# Tuning a minibinder against a Chitinophaga glucosaminidase-like protein

A glycine, bare of any side chain, sat beside a methionine in a loop at the heart of this binding site, with arginines and lysines around the rim. The target was a mannosyl-glycoprotein endo-beta-N-acetylglucosamidase-like domain-containing protein from Chitinophaga, possibly just one domain of it, and the binder was a helical minibinder of 70 residues. Every structure and effect described here was computed, and none was measured.

Target sequence: MFSRGWFCAVLCMLILFGNSAYSQSKNRYVSKYSETAIALMNETGIPASVILGIAMLESGMGTSKNARLLHNHFGIVGSNKLHKKKGVTYRSRYREFASDDASFQFFAKMVMKKKYYSKMKGDAKYKDWLKHMNNSGYSAAGHEWERRVAGMISRYKLYKLDEQMAYSKK

Starting binder: MMSPRARELRELAAELAEHVAIVLPDSPDRLARAQAAIQSFVDDVDAGNGNLSEDEVDDFLDELEDIRNE

Computed backbone of the complex, before any changes:
Amino acid sequence: MFSRGWFCAVLCMLILFGNSAYSQSKNRYVSKYSETAIALMNETGIPASVILGIAMLESGMGTSKNARLLHNHFGIVGSNKLHKKKGVTYRSRYREFASDDASFQFFAKMVMKKKYYSKMKGDAKYKDWLKHMNNSGYSAAGHEWERRVAGMISRYKLYKLDEQMAYSKK
Amino acid sequence: MMSPRARELRELAAELAEHVAIVLPDSPDRLARAQAAIQSFVDDVDAGNGNLSEDEVDDFLDELEDIRNE
């Protein structure tokens, strides 16, 4: 049983509620995952903008095969059961998660294990986070990866979510 | 007039157009092909007032992902 209808079903549910022109983001991915990113930010001290910006880049705003078939929004390598999905010929080395939110939680835990995390936790300066992540070899694309993530954060003003940080560094 | 599903699919297309512009700016041939695929999808959405199957939408998403990953 595929979750392909999940993306379309979520969009239909939002329309059924007769969305009004609120001041919140018009981007459907941001609207869907901002609360998850803010909760993780408040738990871990990683800016919501960094979490969402990376997820948007790596998952194609939730449209990638990894996001649709594996709930994997971050391109995390690991085991999957693609070979058991009827009618699915796609094969990859990417990890399967039980839910979309599980991939977000796993990403946050991965970042918490990095040497720069103890220095950066609770710091809302997303450009500094991206620089440290790039310097630690997060992506083989180097500065291009850093520029693309910063582009997502800037385009959708994700840095405004970081204003809600309630993380206490203790 | 435009169905709620047509509006959703147009919004998706607009968001993907922004995404490819961020991801592919140094690849003008790939960017042009991605933009053309998105425009063809919008034309299909308009022609049927959003009456596209989940498989047809997935085929479009797969095409766009293949262009991005070339």
């Amino acid at each position: 049983m595929f979750s392909r209808g999940w993306f379309c079903a979520v969009l239909c549910m939002l329309i059924l509620f007769g969305n009004s022109a609120y001041s919140q983001s018009k981007n459907r991915y941001v609207s869907k995952y901002s609360e998850t990113a803010i909760a993780l930010m408040n738990e871990t001290g990683i800016p919501a903008s960094v979490i969402l910006g990376i997820a948007m880049l790596e998952s194609g705003m939730g449209t990638s095969k990894n996001a649709r078939l594996l709930h994997n929004h971050f391109g995390i390598v690991g085991s999957n059961k693609l070979h058991k999905k009827k009618g699915v010929t796609y094969r990859s080395r990417y990890r399967e998660f039980a839910s979309d939110d599980a991939s977000f939680q796993f990403f946050a835990k991965m970042v918490m294990k990095k040497k720069y995390y103890s220095k950066m936790k609770g710091d809302a300066k997303y450009k500094d986070w991206l620089k440290h992540m790039n310097n630690s070899g997060y992506s083989a694309a180097g500065h291009e990866w850093e520029r693309r993530v910063a582009g997502m954060i800037s385009r959708y003003k994700l840095y405004k979510l970081d204003e809600q940080m309630a993380y206490s560094k203790k | 007039m435009m169905s709620p599903r047509a509006r959703e699919l147009r919004e998706l297309a607009a968001e993907l157009a922004e995404h490819v512009a961020i991801v592919l700016p140094d690849s003008p041939d790939r960017l042009a092909r991605a933009q053309a695929a998105i425009q063809s999808f919008v034309d299909d959405v308009d022609a049927g007032n959003g009456n596209l199957s989940e498989d047809e939408v997935d085929d479009f998403l797969d095409e766009l992902e293949d262009i991005r990953n070339e």

The binder's first helix ran from the target's Arg28, past Gly60 and Met61, to Arg148 and Arg155. Its third helix faced the target's Thr63, Ser64, Lys65 and Arg68. Each candidate was built on the best design so far, the current lead, and compared with it.

## D62E

Given D62E, the model expected greatly diminished binding. The binder's Asp62 had rested against the target's Lys65 and formed a salt bridge with its Arg68. Glutamate kept the packing but lost the bridge. Since the charge was unchanged, the extra methylene probably put the carboxylate out of position. The starting design remained the current lead.

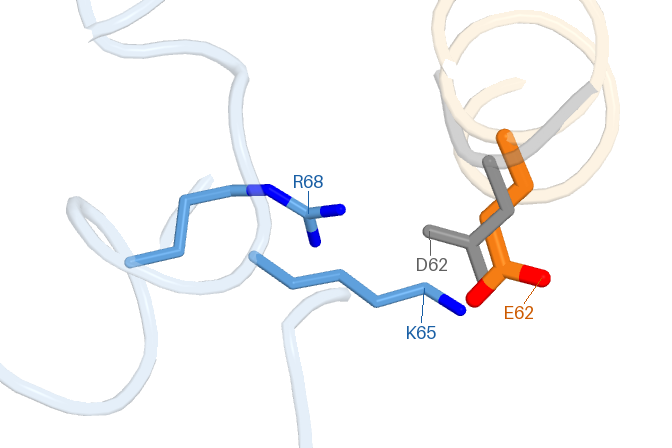
D62E beside the target's Lys65 and Arg68, with the old side chain in gray, the new one in orange and target residues in blue. Throughout, dashed lines are the polar contacts of just the one model drawn; the text counts only contacts that most of the models share.

## E15W and D62E

For E15W with D62E, predicted binding was far lower. The binder's Glu15 had packed against the target's Asn27 and Arg28 and hydrogen-bonded to the Arg28 backbone. This candidate could not be placed reliably, so its contacts were unknown. D62E had already been costly alone, which left the effect of the tryptophan unresolved.

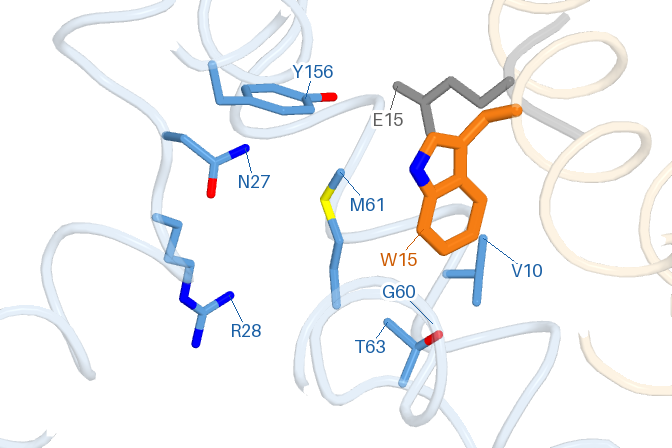
E15W among target residues including Asn27, Arg28 and Met61.

## H19I

With H19I in place, the binder plausibly bound much worse, according to the prediction. Its His19 had lain against the target's Gly60, Met61 and Met152 and hydrogen-bonded to the Met56 backbone. Isoleucine kept the packing but not the bond, and the binder's Glu15 gained contact with the target's Met61. A branched side chain may have fitted this surface less well than a flat ring.

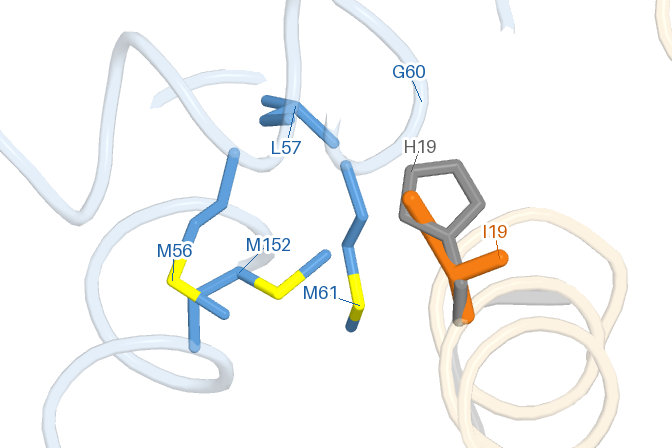
H19I with the target's Met56, Leu57, Gly60, Met61 and Met152.

## E11L and E65V

With E11L and E65V, the modelled association seemed to deteriorate sharply. The binder's Glu11 had formed a salt bridge with the target's Arg28, while Glu65 had touched the target's Ser64 and hydrogen-bonded to the Lys65 backbone. Neither hydrophobic side chain could supply such polar bonds, but no dependable pose emerged, and the loss could not be divided between them.

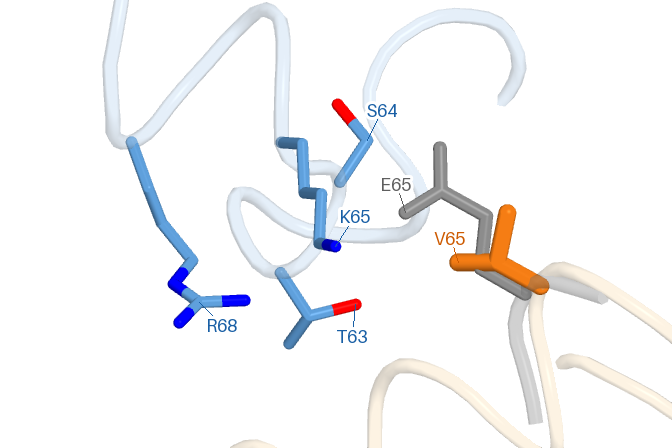
E65V near the target's Thr63, Ser64, Lys65 and Arg68.

## E18T and E65L

Incorporating E18T and E65L was predicted to reduce affinity greatly. The binder's Glu18 had paired with the target's Arg155 and both packed against and hydrogen-bonded to Tyr156. Threonine was shorter and uncharged, and leucine could not reproduce the hydrogen bond of Glu65. The placement was again uncertain, perhaps because polar anchors had gone from both helices. The starting design still led.

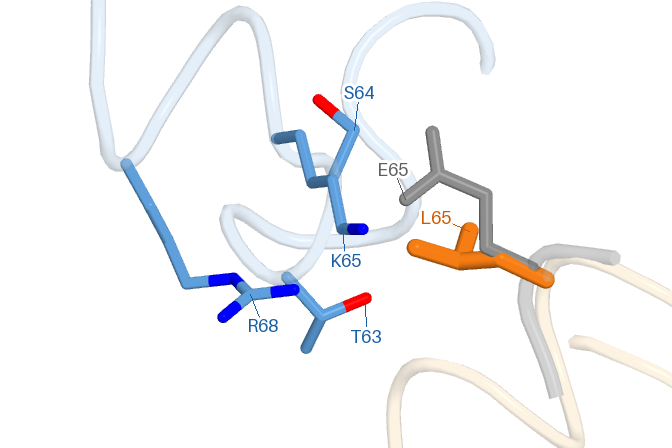
E65L near the target's Thr63, Ser64, Lys65 and Arg68.

## R68I

Given R68I, the model expected improved binding. Neither the binder's own Arg68, on its third helix, nor the isoleucine touched the target consistently. Elsewhere, the binder's Glu8 gained a salt bridge with the target's Arg28, while His19 lost its bond to the target's Met56 and Ile22 its contact with the target's Arg148.

These shifts did not clearly explain the gain, though shedding a positive charge may have suited so basic a site. This candidate became the current lead.

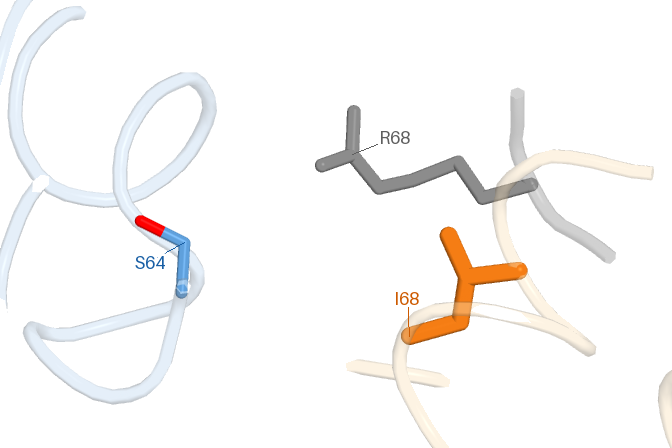
The binder's R68I replacement with the target's Ser64.

## V23W

For V23W, computed binding was much lower. The binder's Val23, near the end of the first helix, had packed against the target's Arg148 and hydrogen-bonded to it through its own backbone. Tryptophan kept both interactions and also reached the target's Leu57. The contacts did not account for the loss, but the bulky indole may have crowded the site.

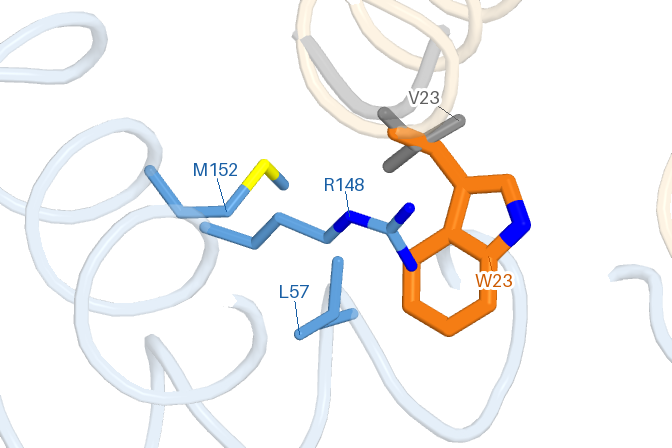
V23W with the target's Leu57, Arg148 and Met152.

## E8A and E18I

With E8A and E18I in place, the modelled binder plausibly bound worse. Its Glu8 salt bridge to the target's Arg28 gave way to a hydrogen bond from the alanine backbone. Ile18 merely rested against the target's Arg155, where glutamate had made a salt bridge and also bonded to Tyr156. Either loss could have mattered, and the pair was discarded.

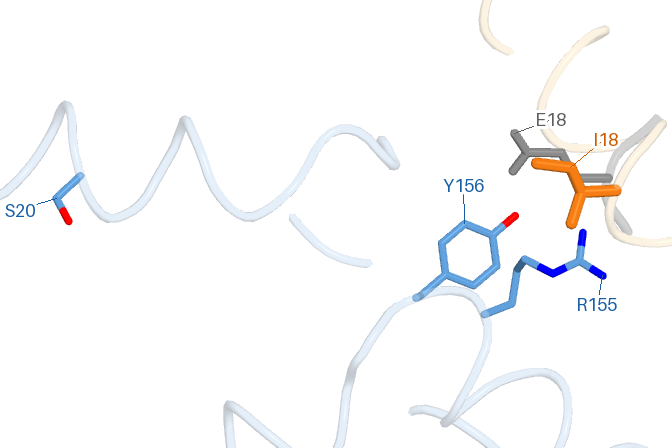
E18I with the target's Arg155 and Tyr156.

## E65S

With E65S, the predicted association seemed to deteriorate badly. The binder's Glu65 had reached the target's Ser64 and the Lys65 backbone, whereas serine made no lasting contact. A new salt bridge between the binder's Glu15 and the target's Arg28 did not compensate. This single replacement suggested that polarity was not enough here without the reach or charge of glutamate.

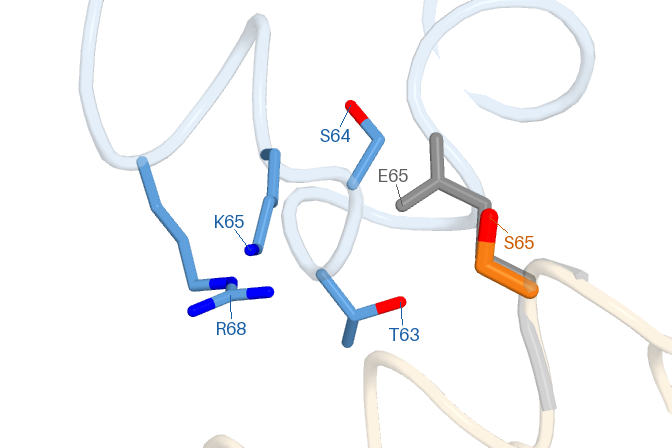
E65S near the target's Thr63, Ser64, Lys65 and Arg68.

## R7Y

Incorporating R7Y was not expected to alter affinity appreciably. Position 7, early in the binder's first helix, had no consistent contact with the target as either arginine or tyrosine. Removing a positive charge was therefore not a general recipe for improvement, and R68I remained the only replacement carried forward.

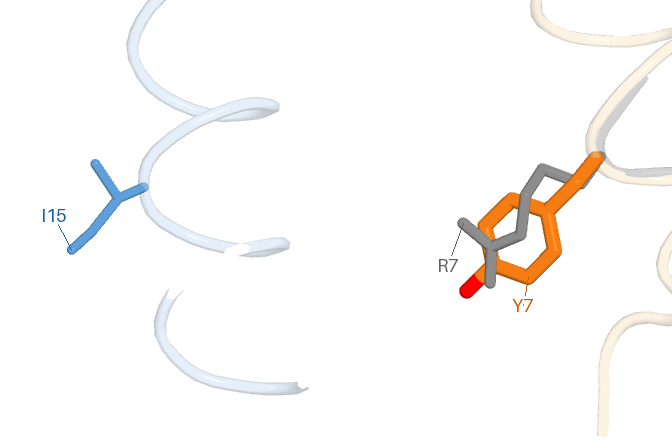
R7Y with the target's Ile15.

## P25A and D58Y

Given P25A and D58Y, the model expected improved binding. Position 25, in a binder loop, stayed clear of the target. On the third helix, Asp58 had formed a salt bridge with the target's Arg68, and tyrosine packed against that arginine instead. The binder's Leu61 lost contact with the same residue, and its Arg30 came near the target's like-charged Arg148.

Aromatic rings often pack well on arginine, but removing the proline could also have helped by relaxing the loop. Both replacements entered the current lead.

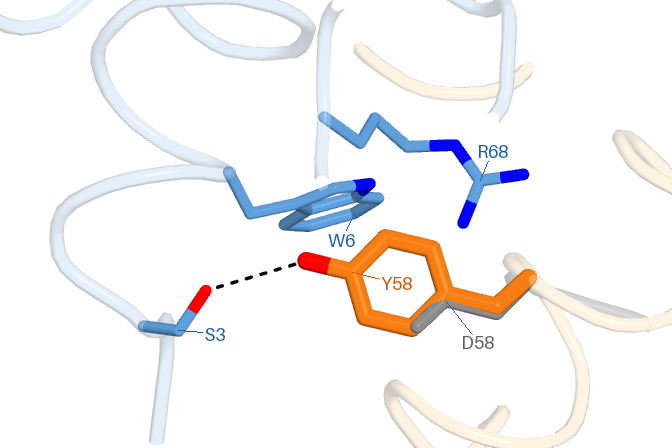
D58Y with the target's Ser3, Trp6 and Arg68, the old binder laid onto the new pose.

## L16Q and L61F

For L16Q with L61F, predicted binding was lower. The binder's Leu16 had packed on the target's Met61, and glutamine traded this for a hydrogen bond to the Gly60 backbone. Phe61, like the leucine before it, lay against the target's Thr63. The binder's Ile22 regained contact with the target's Arg148, while Arg30 moved away from it. Lost hydrophobic packing or a cramped ring might have been responsible, and neither replacement was kept.

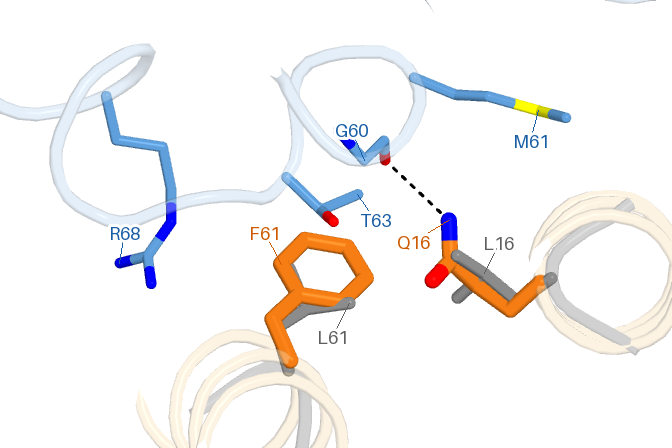
L16Q and L61F with the target's Gly60, Met61, Thr63 and Arg68, the old binder laid onto the new pose.

## E11T and D26E

With E11T and D26E in place, the binder plausibly bound about the same in the model. Its Thr11 touched the target's Arg28 without the former salt bridge. In the binder's loop, Glu26 behaved like Asp26, pairing with the target's Arg147 while lying near the like-charged Glu144. The Glu11 bridge appeared dispensable, unless the two effects cancelled. The current lead stood.

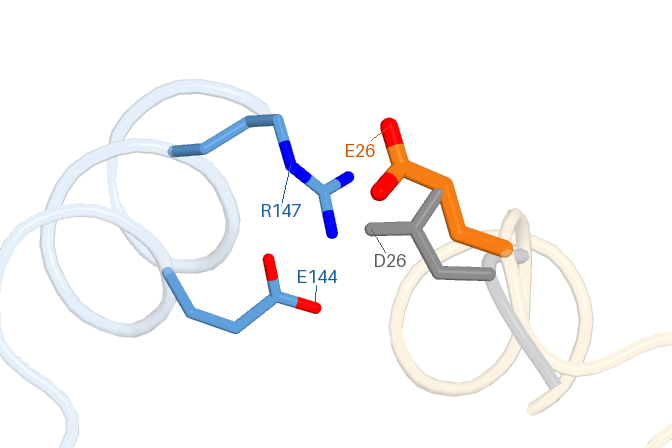
D26E with the target's Glu144 and Arg147.

## L61D and E65N

With L61D and E65N, the computed association seemed to deteriorate severely. The binder's Leu61 had packed on the target's Thr63, and Glu65 by now formed a salt bridge with the target's Lys65 alongside its earlier contacts. No trustworthy pose was found. Putting a charge at a packing position and shortening and neutralizing residue 65 were both possible causes.

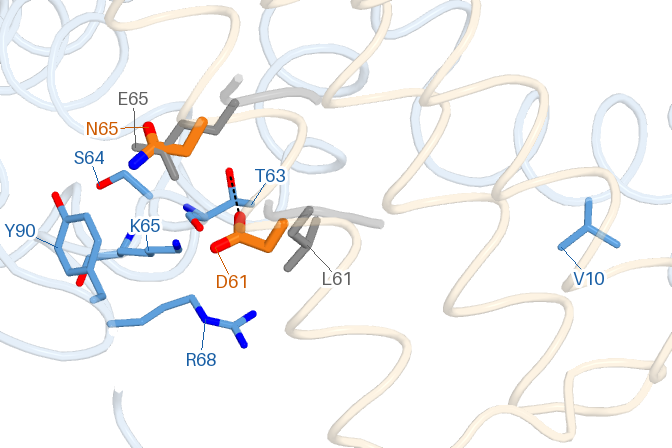
L61D and E65N among target residues including Thr63, Ser64, Lys65 and Arg68.

## H19L and D62Q

Incorporating H19L and D62Q was predicted to reduce affinity substantially. The binder's Leu19 kept the histidine's packing on the target's Gly60, Met61 and Met152. Gln62 touched and hydrogen-bonded to the target's Lys65 but lacked aspartate's bridge to Arg68. The binder's Glu65 and Asp66 also lost their bridges to that lysine, and Leu16 its contact with the target's Met61. Both replacements echoed earlier losses at these positions, so neither could be singled out.

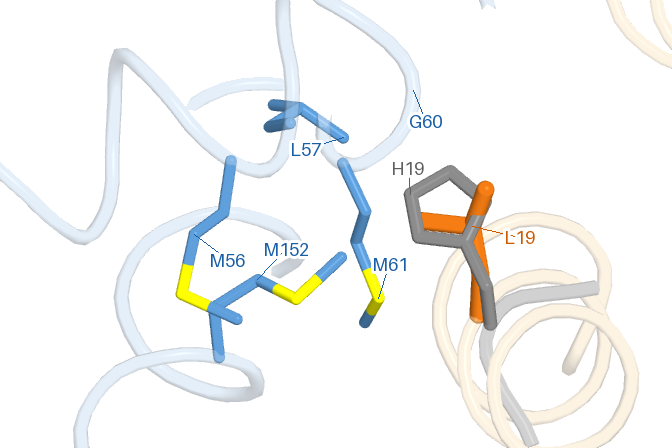
H19L with the target's Met56, Leu57, Gly60, Met61 and Met152.

## H19F and E54Q

Given H19F and E54Q, the model expected improved binding. The binder's Phe19 covered the target's Gly60, Met61 and Met152, as histidine had, and extended to Leu57. Position 54 on the third helix made no regular contact before or after. The binder's Glu15 and Leu16 lost packing on the target's Arg28 and Met61, respectively.

Set against isoleucine and leucine, the result suggested that a flat ring suited the surface over the glycine, although E54Q may have contributed. Both replacements joined the current lead.

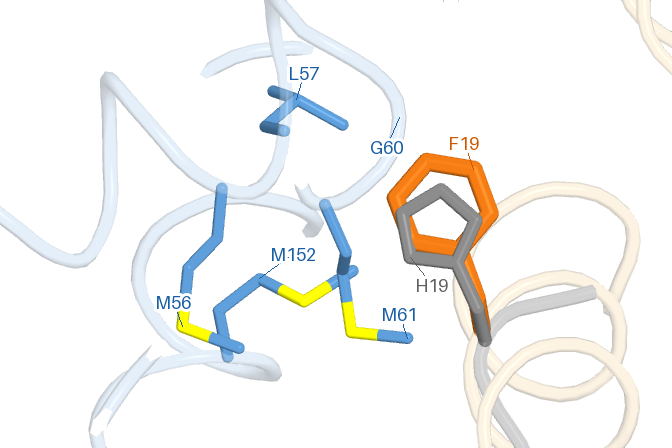
H19F with the target's Met56, Leu57, Gly60, Met61 and Met152.

## I22L and A25V

For I22L with A25V, predicted binding was roughly steady. The binder's Ile22 had packed against the target's Gly151, Met152 and Arg155, and leucine retained all but the glycine. Val25 only grazed the target's Arg147, which alanine had not reached. These modest hydrophobic changes appeared tolerated, but they were not adopted.

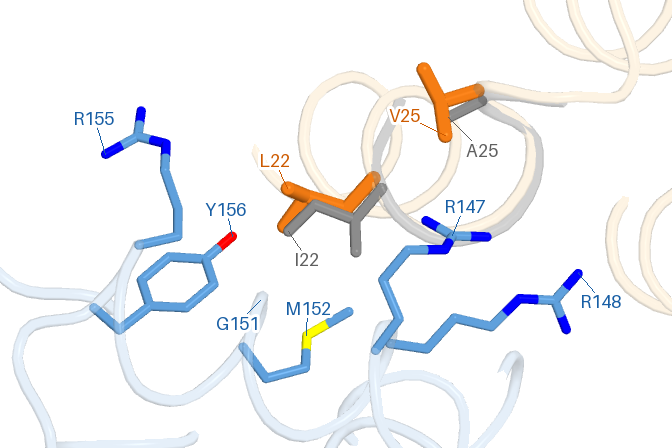
I22L and A25V among target residues including Arg147, Gly151, Met152 and Arg155.

## V23I

With V23I in place, the binder plausibly bound about as well, by the model's estimate. Its Ile23 preserved valine's packing and backbone hydrogen bond with the target's Arg148. The position apparently had room for an extra carbon, in contrast to the much larger tryptophan. Valine stayed in the current lead.

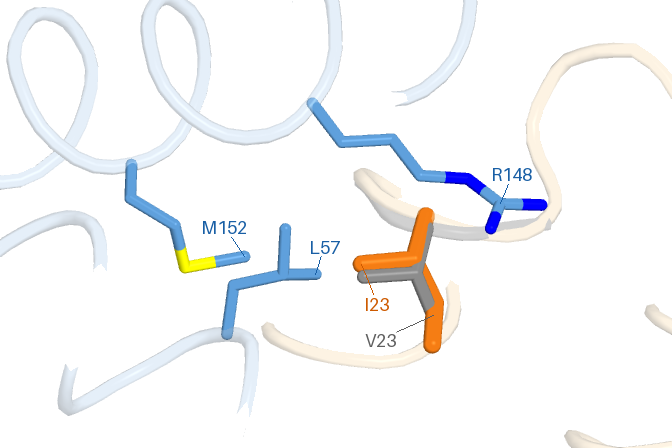
V23I with the target's Leu57, Arg148 and Met152, the old binder laid onto the new pose.

## E8F

With E8F, the predicted association seemed to hold. The binder's Glu8 salt bridge with the target's Arg28 gave way to packing and a hydrogen bond from the phenylalanine backbone. The new contacts may have offset the lost charge pair, or the bridge may have contributed little. The current lead was unchanged.

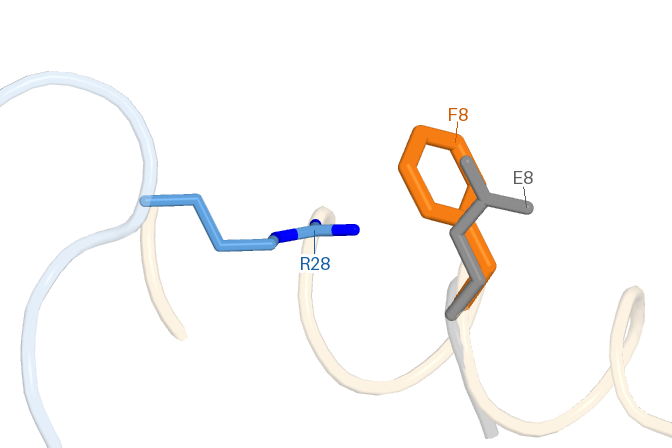
E8F with the target's Arg28.

## The final design

The best design overall carried H19F, P25A, E54Q, D58Y and R68I. It was predicted to bind far better than the starting binder, with a confidently modelled interface.

Final binder: MMSPRARELRELAAELAEFVAIVLADSPDRLARAQAAIQSFVDDVDAGNGNLSQDEVYDFLDELEDIINE

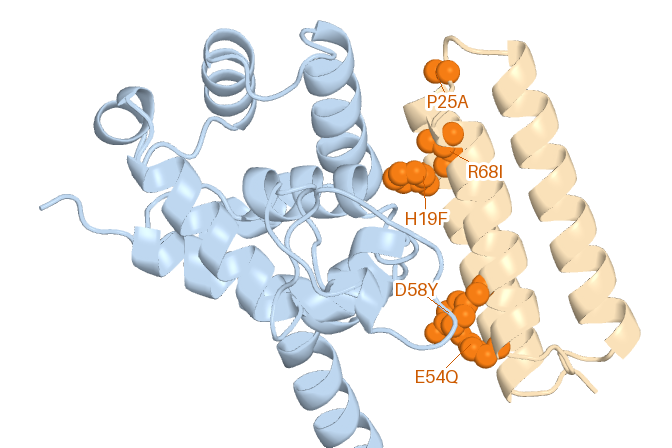
The whole final complex, with the target in pale blue, the binder in pale orange and side chains that differ from the start as orange spheres.

## What this target wanted from a binder

At the center, the predictions favored a flat ring at binder position 19, best seen with phenylalanine over the target's Leu57, Gly60, Met61 and Met152. Nearby, they favored medium-sized hydrophobic residues at binder positions 22 and 23, against the target's Met152, Arg155 and Arg148. Leucines at binder positions 16 and 61 packed on the target's Thr63.

Along the basic rim, they favored acids of the right length. The binder's Asp62, paired with the target's Arg68, and Glu65, bonded to the target's Lys65, had the clearest support. Its Glu15 and Glu18, facing the target's Arg28 and Arg155, also seemed worth keeping, though they were only changed alongside other residues. Binder positions 8 and 11 appeared more forgiving. Isoleucine was favored over arginine at binder position 68, and Tyr58 against the target's Arg68 was part of a favorable pair.

The predictions argued against branched aliphatic side chains at binder position 19, tryptophan-sized bulk at 23, a longer side chain at 62, and giving up the glutamate at 65.